# Varying a minibinder against an Actinomycetes 2OG-Fe(II) oxygenase

Target, a 2OG-Fe(II) oxygenase from Actinomycetes: MFGRPGEDWDRVGFTFWNYPVGSGLAWHGDAGGGRRGSYVLFLNEEWRASWGGELMVLDEEEVDTGTAELQVRESASSPVAIVPRPNRLVLLRAGTPHRINRVDPTAALVRCSLTGFAMKRPDEAGADARARFRELVGALKGASE

Starting binder: PKGYDLVIEVSKEGDKLKVTILVDNDDGEDAVRILLKFLNIKDATIVKDEKGKITATFFVDEN

Here is the predicted structure of the unmutated complex.
Amino acid sequence: MFGRPGEDWDRVGFTFWNYPVGSGLAWHGDAGGGRRGSYVLFLNEEWRASWGGELMVLDEEEVDTGTAELQVRESASSPVAIVPRPNRLVLLRAGTPHRINRVDPTAALVRCSLTGFAMKRPDEAGADARARFRELVGALKGASE
Amino acid sequence: PKGYDLVIEVSKEGDKLKVTILVDNDDGEDAVRILLKFLNIKDATIVKDEKGKITATFFVDEN
């Protein structure tokens, strides 16, 4: 069990991301020393499907000899598009190819998200960051609503 | 796209938890307000210091 905010842990870091109209992120995998994966929580109260900014994911392990861009181009599978709708949490294993499509010119809002990385040690990876994030959000949202 | 690294600190004060969101970037006030709205927190105290560090503080019940 991961413990309670303020008693077992008291400080966590996240990155808040703004994507205004026309912005996006190229295909990549989140490879890095010891990382098990990443998570993305979409913060907008509304996001229409036509506003773009989809999180594109190819559900495959990253290949050693190429880039995420090339892997997507050559795969027999199609990537899926995840609309960044309100209060959706996405978990990605390390190395999973993904990108953010450009936010469409018709979008009325800036695409907002909160991201972090799950760190891996052999028996504990992902559980720490995800559990801390879930407990924090649960404590804050439970108390306010 | 713009990214804002933020730190969330929690401490116990009496019967409540004090929650502090810190952003060391003076452009980050909008990010803090968006996060507070997502959390449905309406009574946070937001302070920007002389160096542009933004601190948002609010209290929640432990229950």

Every structure here is a model, and effects on binding are computed from those models rather than measured.

## Strand 1 and the surrounding contacts

Binder K12, on strand 1, forms a salt bridge with target E7. How does K12A compare with the starting design, the initial running best?

Prediction: The calculation rates them about equally. A12 makes no steady contact with the target, so this bridge to a loop seems dispensable, perhaps because water competes for both charges.

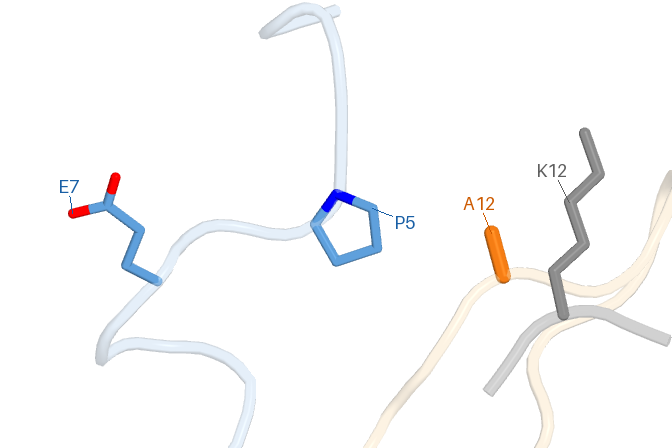
Binder edit K12A near target P5 and E7, with the old side chain gray, the new one orange and target residues blue. Throughout, dashed lines are the polar contacts of just the one model drawn; some don't hold up in repeat predictions, and the text doesn't count them.

Binder F58, on strand 4, rests against target L140. What does F58L do?

Prediction: Little changes. L58 still meets target L140, suggesting that an aliphatic side chain serves this nonpolar contact as well as a ring.

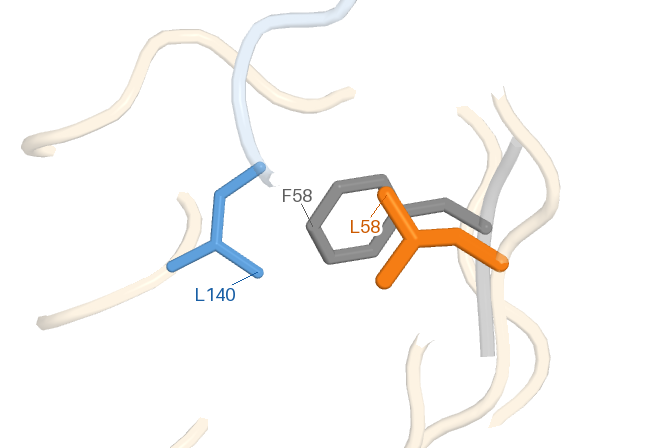
Binder edit F58L beside target L140.

Binder L6 packs against target F14 and shares a backbone hydrogen bond with it, while binder V7 touches target R11. How does L6F+V7Y fare?

Prediction: The variant is neither favored nor disfavored. F6 keeps both interactions and reaches target F16, and Y7 adds target G13. The strand accommodates both rings, but broader contact brings no evident advantage.

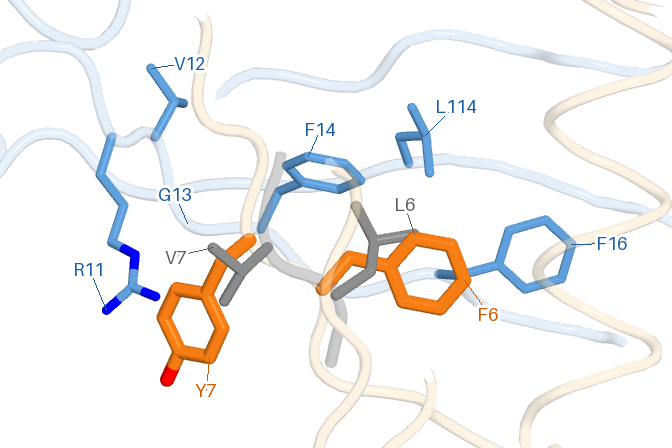
Binder edits L6F+V7Y with target R11, V12, G13, F14, F16 and L114.

Binder I8 bonds to the backbone of target V12 and nestles against target F14 and L136. Binder K37, on helix 1, grazes target E45. What follows from I8V+K37L?

Prediction: The calculation disfavors the pair, and the binder is no longer placed reliably. Valine may underfill a hydrophobic site, or leucine may remove a useful charge attraction; the two effects cannot be separated.

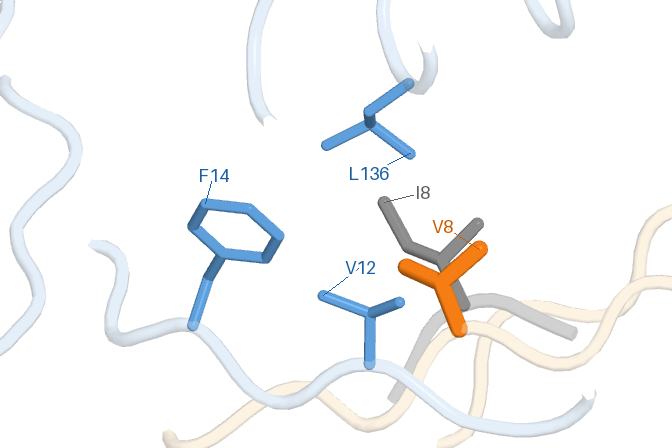
Binder edit I8V among target V12, F14 and L136.

## The N-terminal stretch and nearby hydrophobic sites

Binder G3, early in strand 1, only brushes target T15, F16 and W17. What happens with G3Y?

Prediction: Tyrosine is disfavored, and the model finds no dependable binding arrangement. A rigid ring may be hard to fit where the two strands meet, though no contacts are available to confirm this.

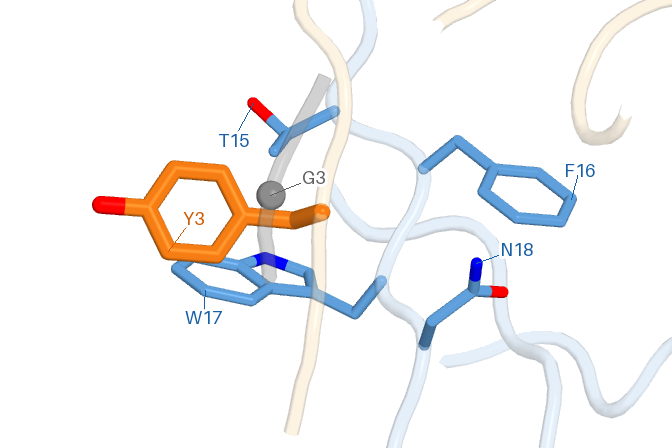
Binder edit G3Y, overlaid on the running best's pose, with target T15, F16, W17 and N18.

Starting again from that lightly touching glycine, what does G3R do?

Prediction: This variant comes out about level with the running best. R3 lies against target T15 and W17, and binder P1 also gains contact with W17. Size alone therefore seems not to explain the tyrosine result; arginine's flexibility may let it fit.

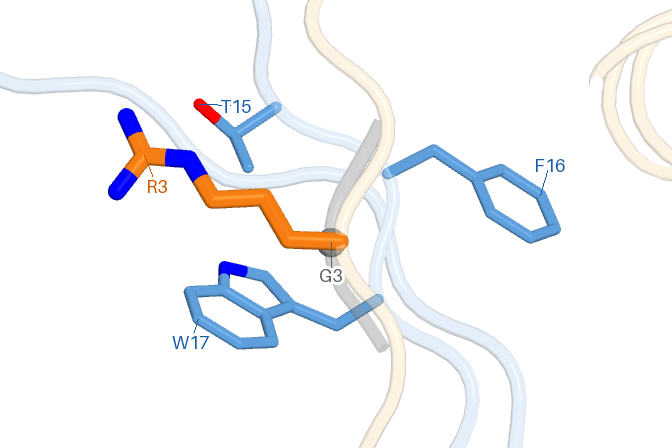
Binder edit G3R with target T15, F16 and W17.

Binder Y4 meets target F16 through both packing and a backbone hydrogen bond, and binder I8 sits against target F14 and L136. How is Y4R+I8E judged?

Prediction: It is disfavored by the calculation, with no trustworthy pose. Both edits put a charge against nonpolar groups, which probably means shedding water without compensation. Either could be responsible.

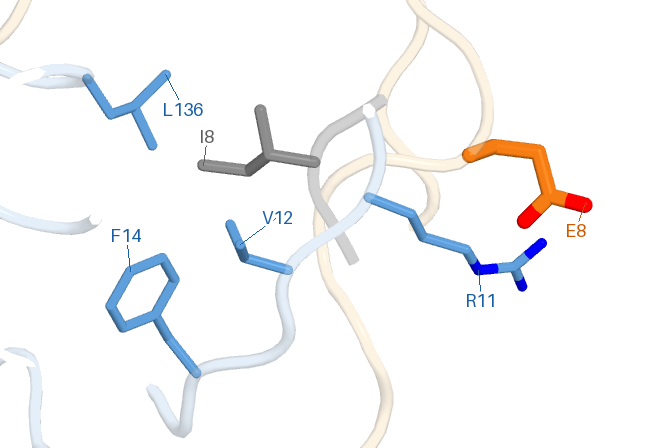
Binder edit I8E, overlaid on the running best's pose, with target R11, V12, F14 and L136.

Binder L39, on helix 1, touches target L140 and makes a backbone hydrogen bond to target S144. What if it changes together with I8, the partner of target F14 and L136, in I8E+L39S?

Prediction: The calculation disfavors this variant too, leaving its placement uncertain. Glutamate and serine both take away hydrophobic surface. Every variant that replaces I8 has fared worse, which suggests isoleucine matters, although each carries a second edit.

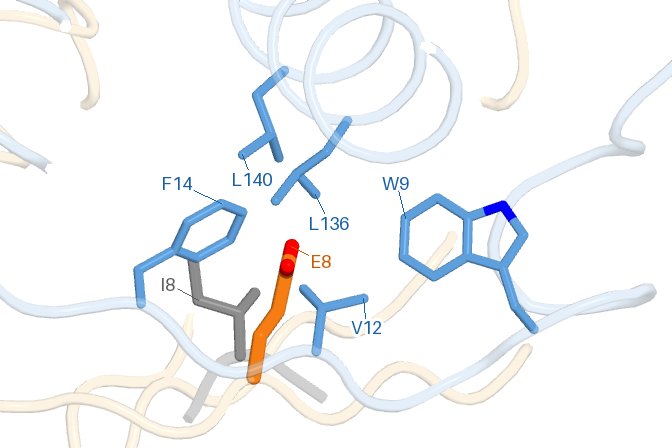
Binder edit I8E, overlaid on the running best's pose, with target W9, V12, F14, L136 and L140.

Binder P1, in the N-terminal loop, leans on target Y19. What is the effect of P1Q?

Prediction: The calculation shows no real preference. Q1 touches target W17 as well as Y19, but the chain end may be too mobile for that addition to matter.

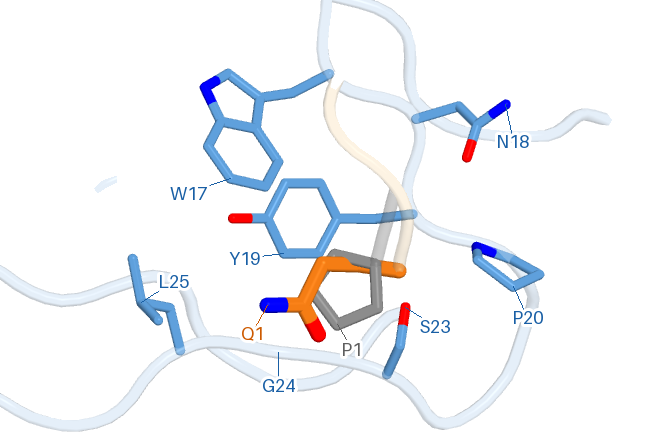
Binder edit P1Q near target W17, N18, Y19, P20, S23, G24 and L25.

## Helix 1 and the middle of strand 1

Binder D5 hydrogen-bonds to target T15, and binder F38, on helix 1, sits among target L41, L43, N87 and K141. How does D5Q+F38M compare?

Prediction: The pair is disfavored, and no convincing complex emerges. Methionine may fill the pocket less well than a broad, flat ring, but the longer glutamine could also miss target T15.

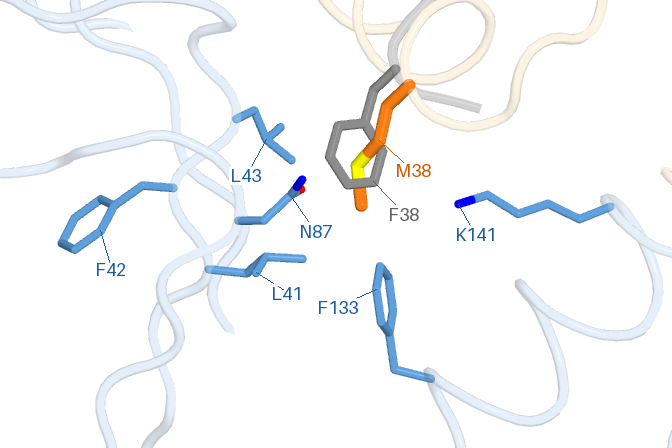
Binder edit F38M among target L41, F42, L43, N87, F133 and K141.

What about D5N alone, at the same hydrogen bond to target T15?

Prediction: The calculation is essentially indifferent. N5 keeps the bond with a side chain of similar length, so the negative charge appears unnecessary.

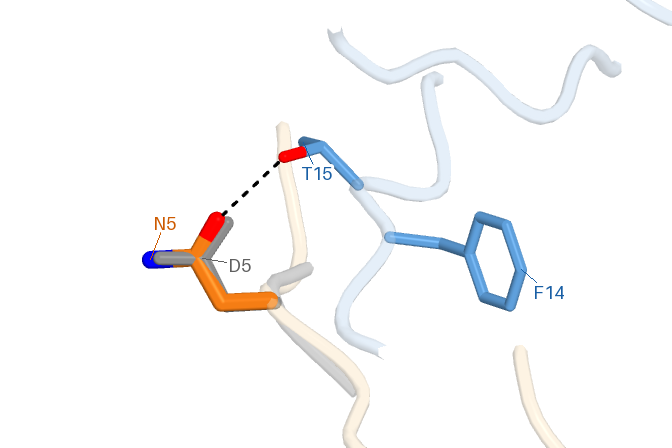
Binder edit D5N with target F14 and T15.

Binder A31, on helix 1, packs against target F16. What does A31P bring?

Prediction: It is strongly favored by the calculation and becomes the running best, so later variants carry P31. Proline still touches target F16, while binder I8, I34 and V60 lose their contacts with target L136, C112 and A143, respectively. These changes do not explain the gain. Proline often disrupts helices, but near a helix's start it may steady the backbone, and its ring may sit well against phenylalanine.

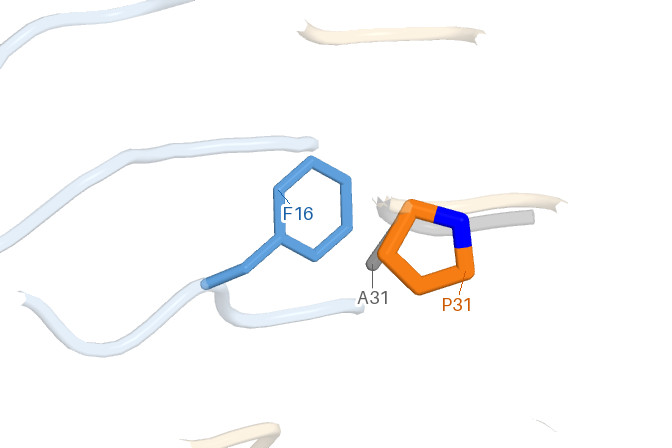
Binder edit A31P beside target F16.

Binder N40, in the loop after helix 1, has no lasting contact with the target. How does N40K fare?

Prediction: It roughly ties the running best. K40 only skims target K141 and S144, and probably stays too exposed to water to have much effect.

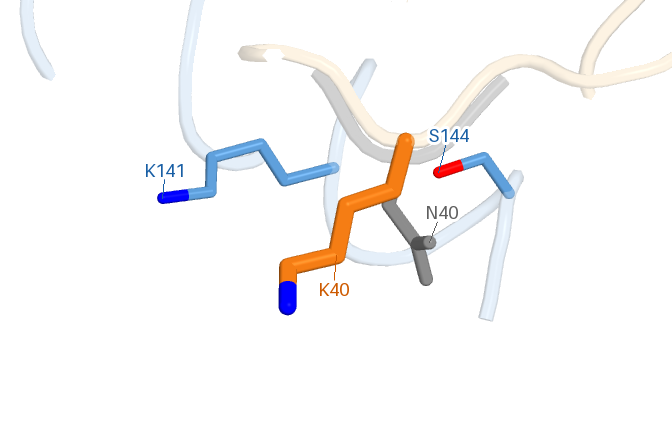
Binder edit N40K near target K141 and S144.

## Along strands 1 and 2

Binder K2 forms a backbone hydrogen bond with target N18, and binder G3 lightly touches target T15, F16 and W17. What comes of K2A+G3P?

Prediction: The calculation disfavors the combination. Yet A2 keeps the backbone bond, P3 and P1 meet target W17, and binder I8 regains target L136, so the contacts offer no clear cause. Proline may strain the strand, consistent with position 3 needing flexibility, but the loss of lysine could also contribute.

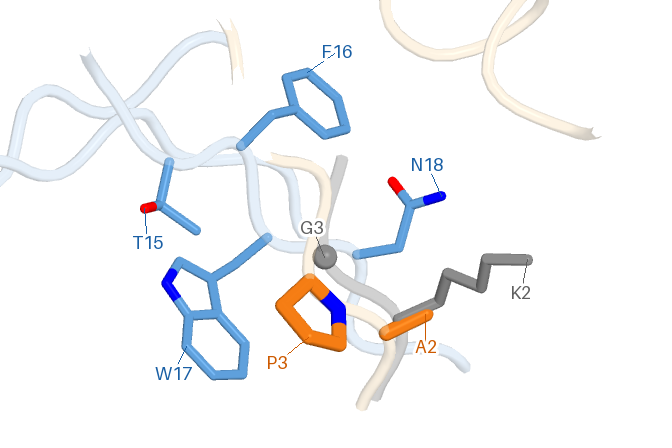
Binder edits K2A+G3P with target T15, F16, W17 and N18.

In the running best, binder L6 bonds to the backbone of target F14 and packs against target F16, while binder S11 has no regular partner on the target. How is L6M+S11K rated?

Prediction: This variant is favored, and both edits are carried forward in the new running best. M6 keeps the backbone bond and touches both phenylalanines; K11 makes no steady contact. Binder I8 regains target L136, V10 regains target P5, and K12 bridges to target E7 again, while binder E9 and F58 stop packing against target R11 and L140.

Flexible methionine may fit well between the rings. However, F6 reached both in an earlier variant without benefit, and K11 could act indirectly, so neither edit can take the credit alone.

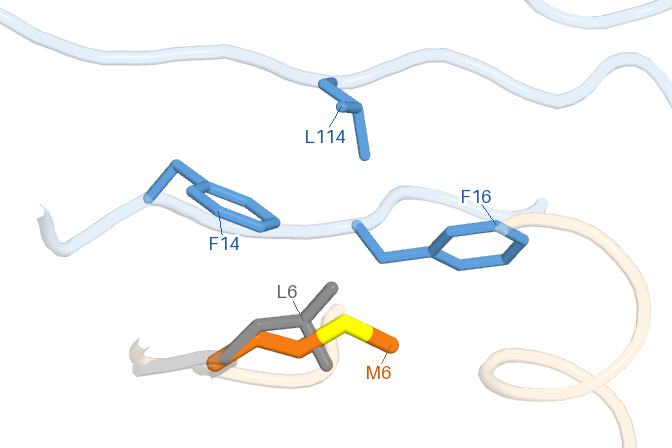
Binder edit L6M with target F14, F16 and L114.

Binder L17, on strand 2, just reaches target P5. What does L17Y change?

Prediction: The calculation sees little difference. Y17 touches target P5 just as faintly, suggesting that this position lies at the fringe of the interface.

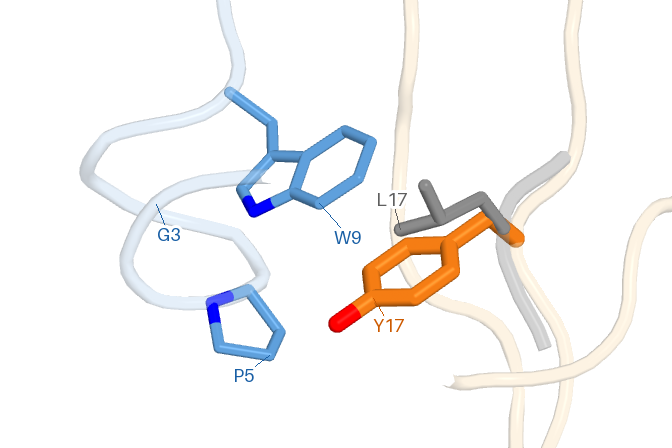
Binder edit L17Y near target G3, P5 and W9.

Binder P1 now rests on both W17 and Y19 of the target. How does P1M compare?

Prediction: It is neither favored nor disfavored, and the running best stands. M1 keeps both contacts, and binder N40 gains a backbone hydrogen bond to target S144. As with glutamine, the terminus seems tolerant of a different side chain.

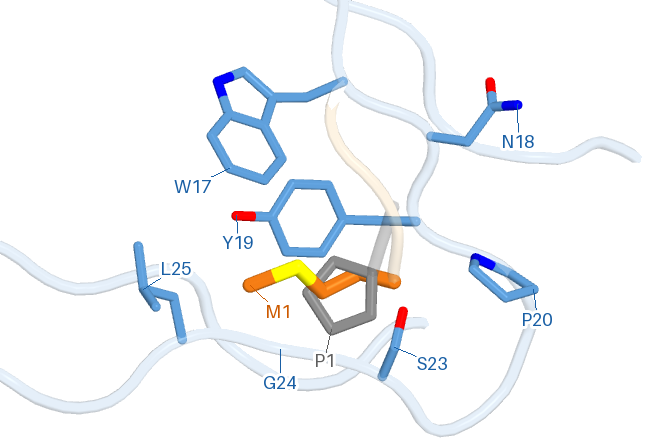
Binder edit P1M near target W17, N18, Y19, P20, S23, G24 and L25.

## The whole interface

The overall best design carries L6M+S11K+A31P. The calculation favors it over the start by a large margin and models its interface with confidence.

Final binder: PKGYDMVIEVKKEGDKLKVTILVDNDDGEDPVRILLKFLNIKDATIVKDEKGKITATFFVDEN

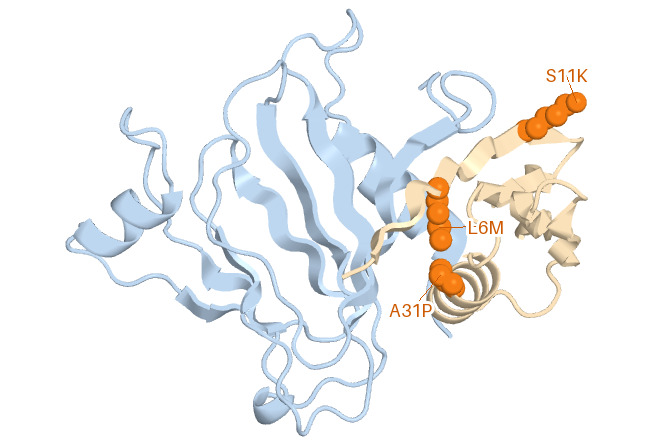
The final complex, with the target pale blue, the binder pale orange and the side chains that differ from the start shown as orange spheres.

The predictions favor a binder that pairs a strand with the target's own. Binder positions 2, 4, 6, 8 and 10 make backbone hydrogen bonds to target N18, F16, F14, V12 and D10, respectively.

Beside that pairing, they favor nonpolar side chains. Binder Y4, M6, P31 and I34 cover target F16; M6, I8 and L35 cover target F14, with I8 also reaching L136. Binder F38 fills the site by target L41, L43, N87 and K141, and V19 and L39 meet target L140. Proline at 31 gives the clearest predicted gain, and methionine at 6 helps, if at all, in the company of lysine at 11.

Polar contacts complete the model: binder D5 with target T15, E9 with R11, K12 with E7, and K37 with E45. Position 5 accepts asparagine, the bridge at 12 looks optional, and positions 1, 17, 40 and 58 tolerate the replacements tried.

The predictions argue against tyrosine at binder position 3. With less certainty, since these edits came in pairs, they also argue against proline at 3, charges at 4 or 8, shrinking I8, replacing the ring at 38, and making 39 small and polar.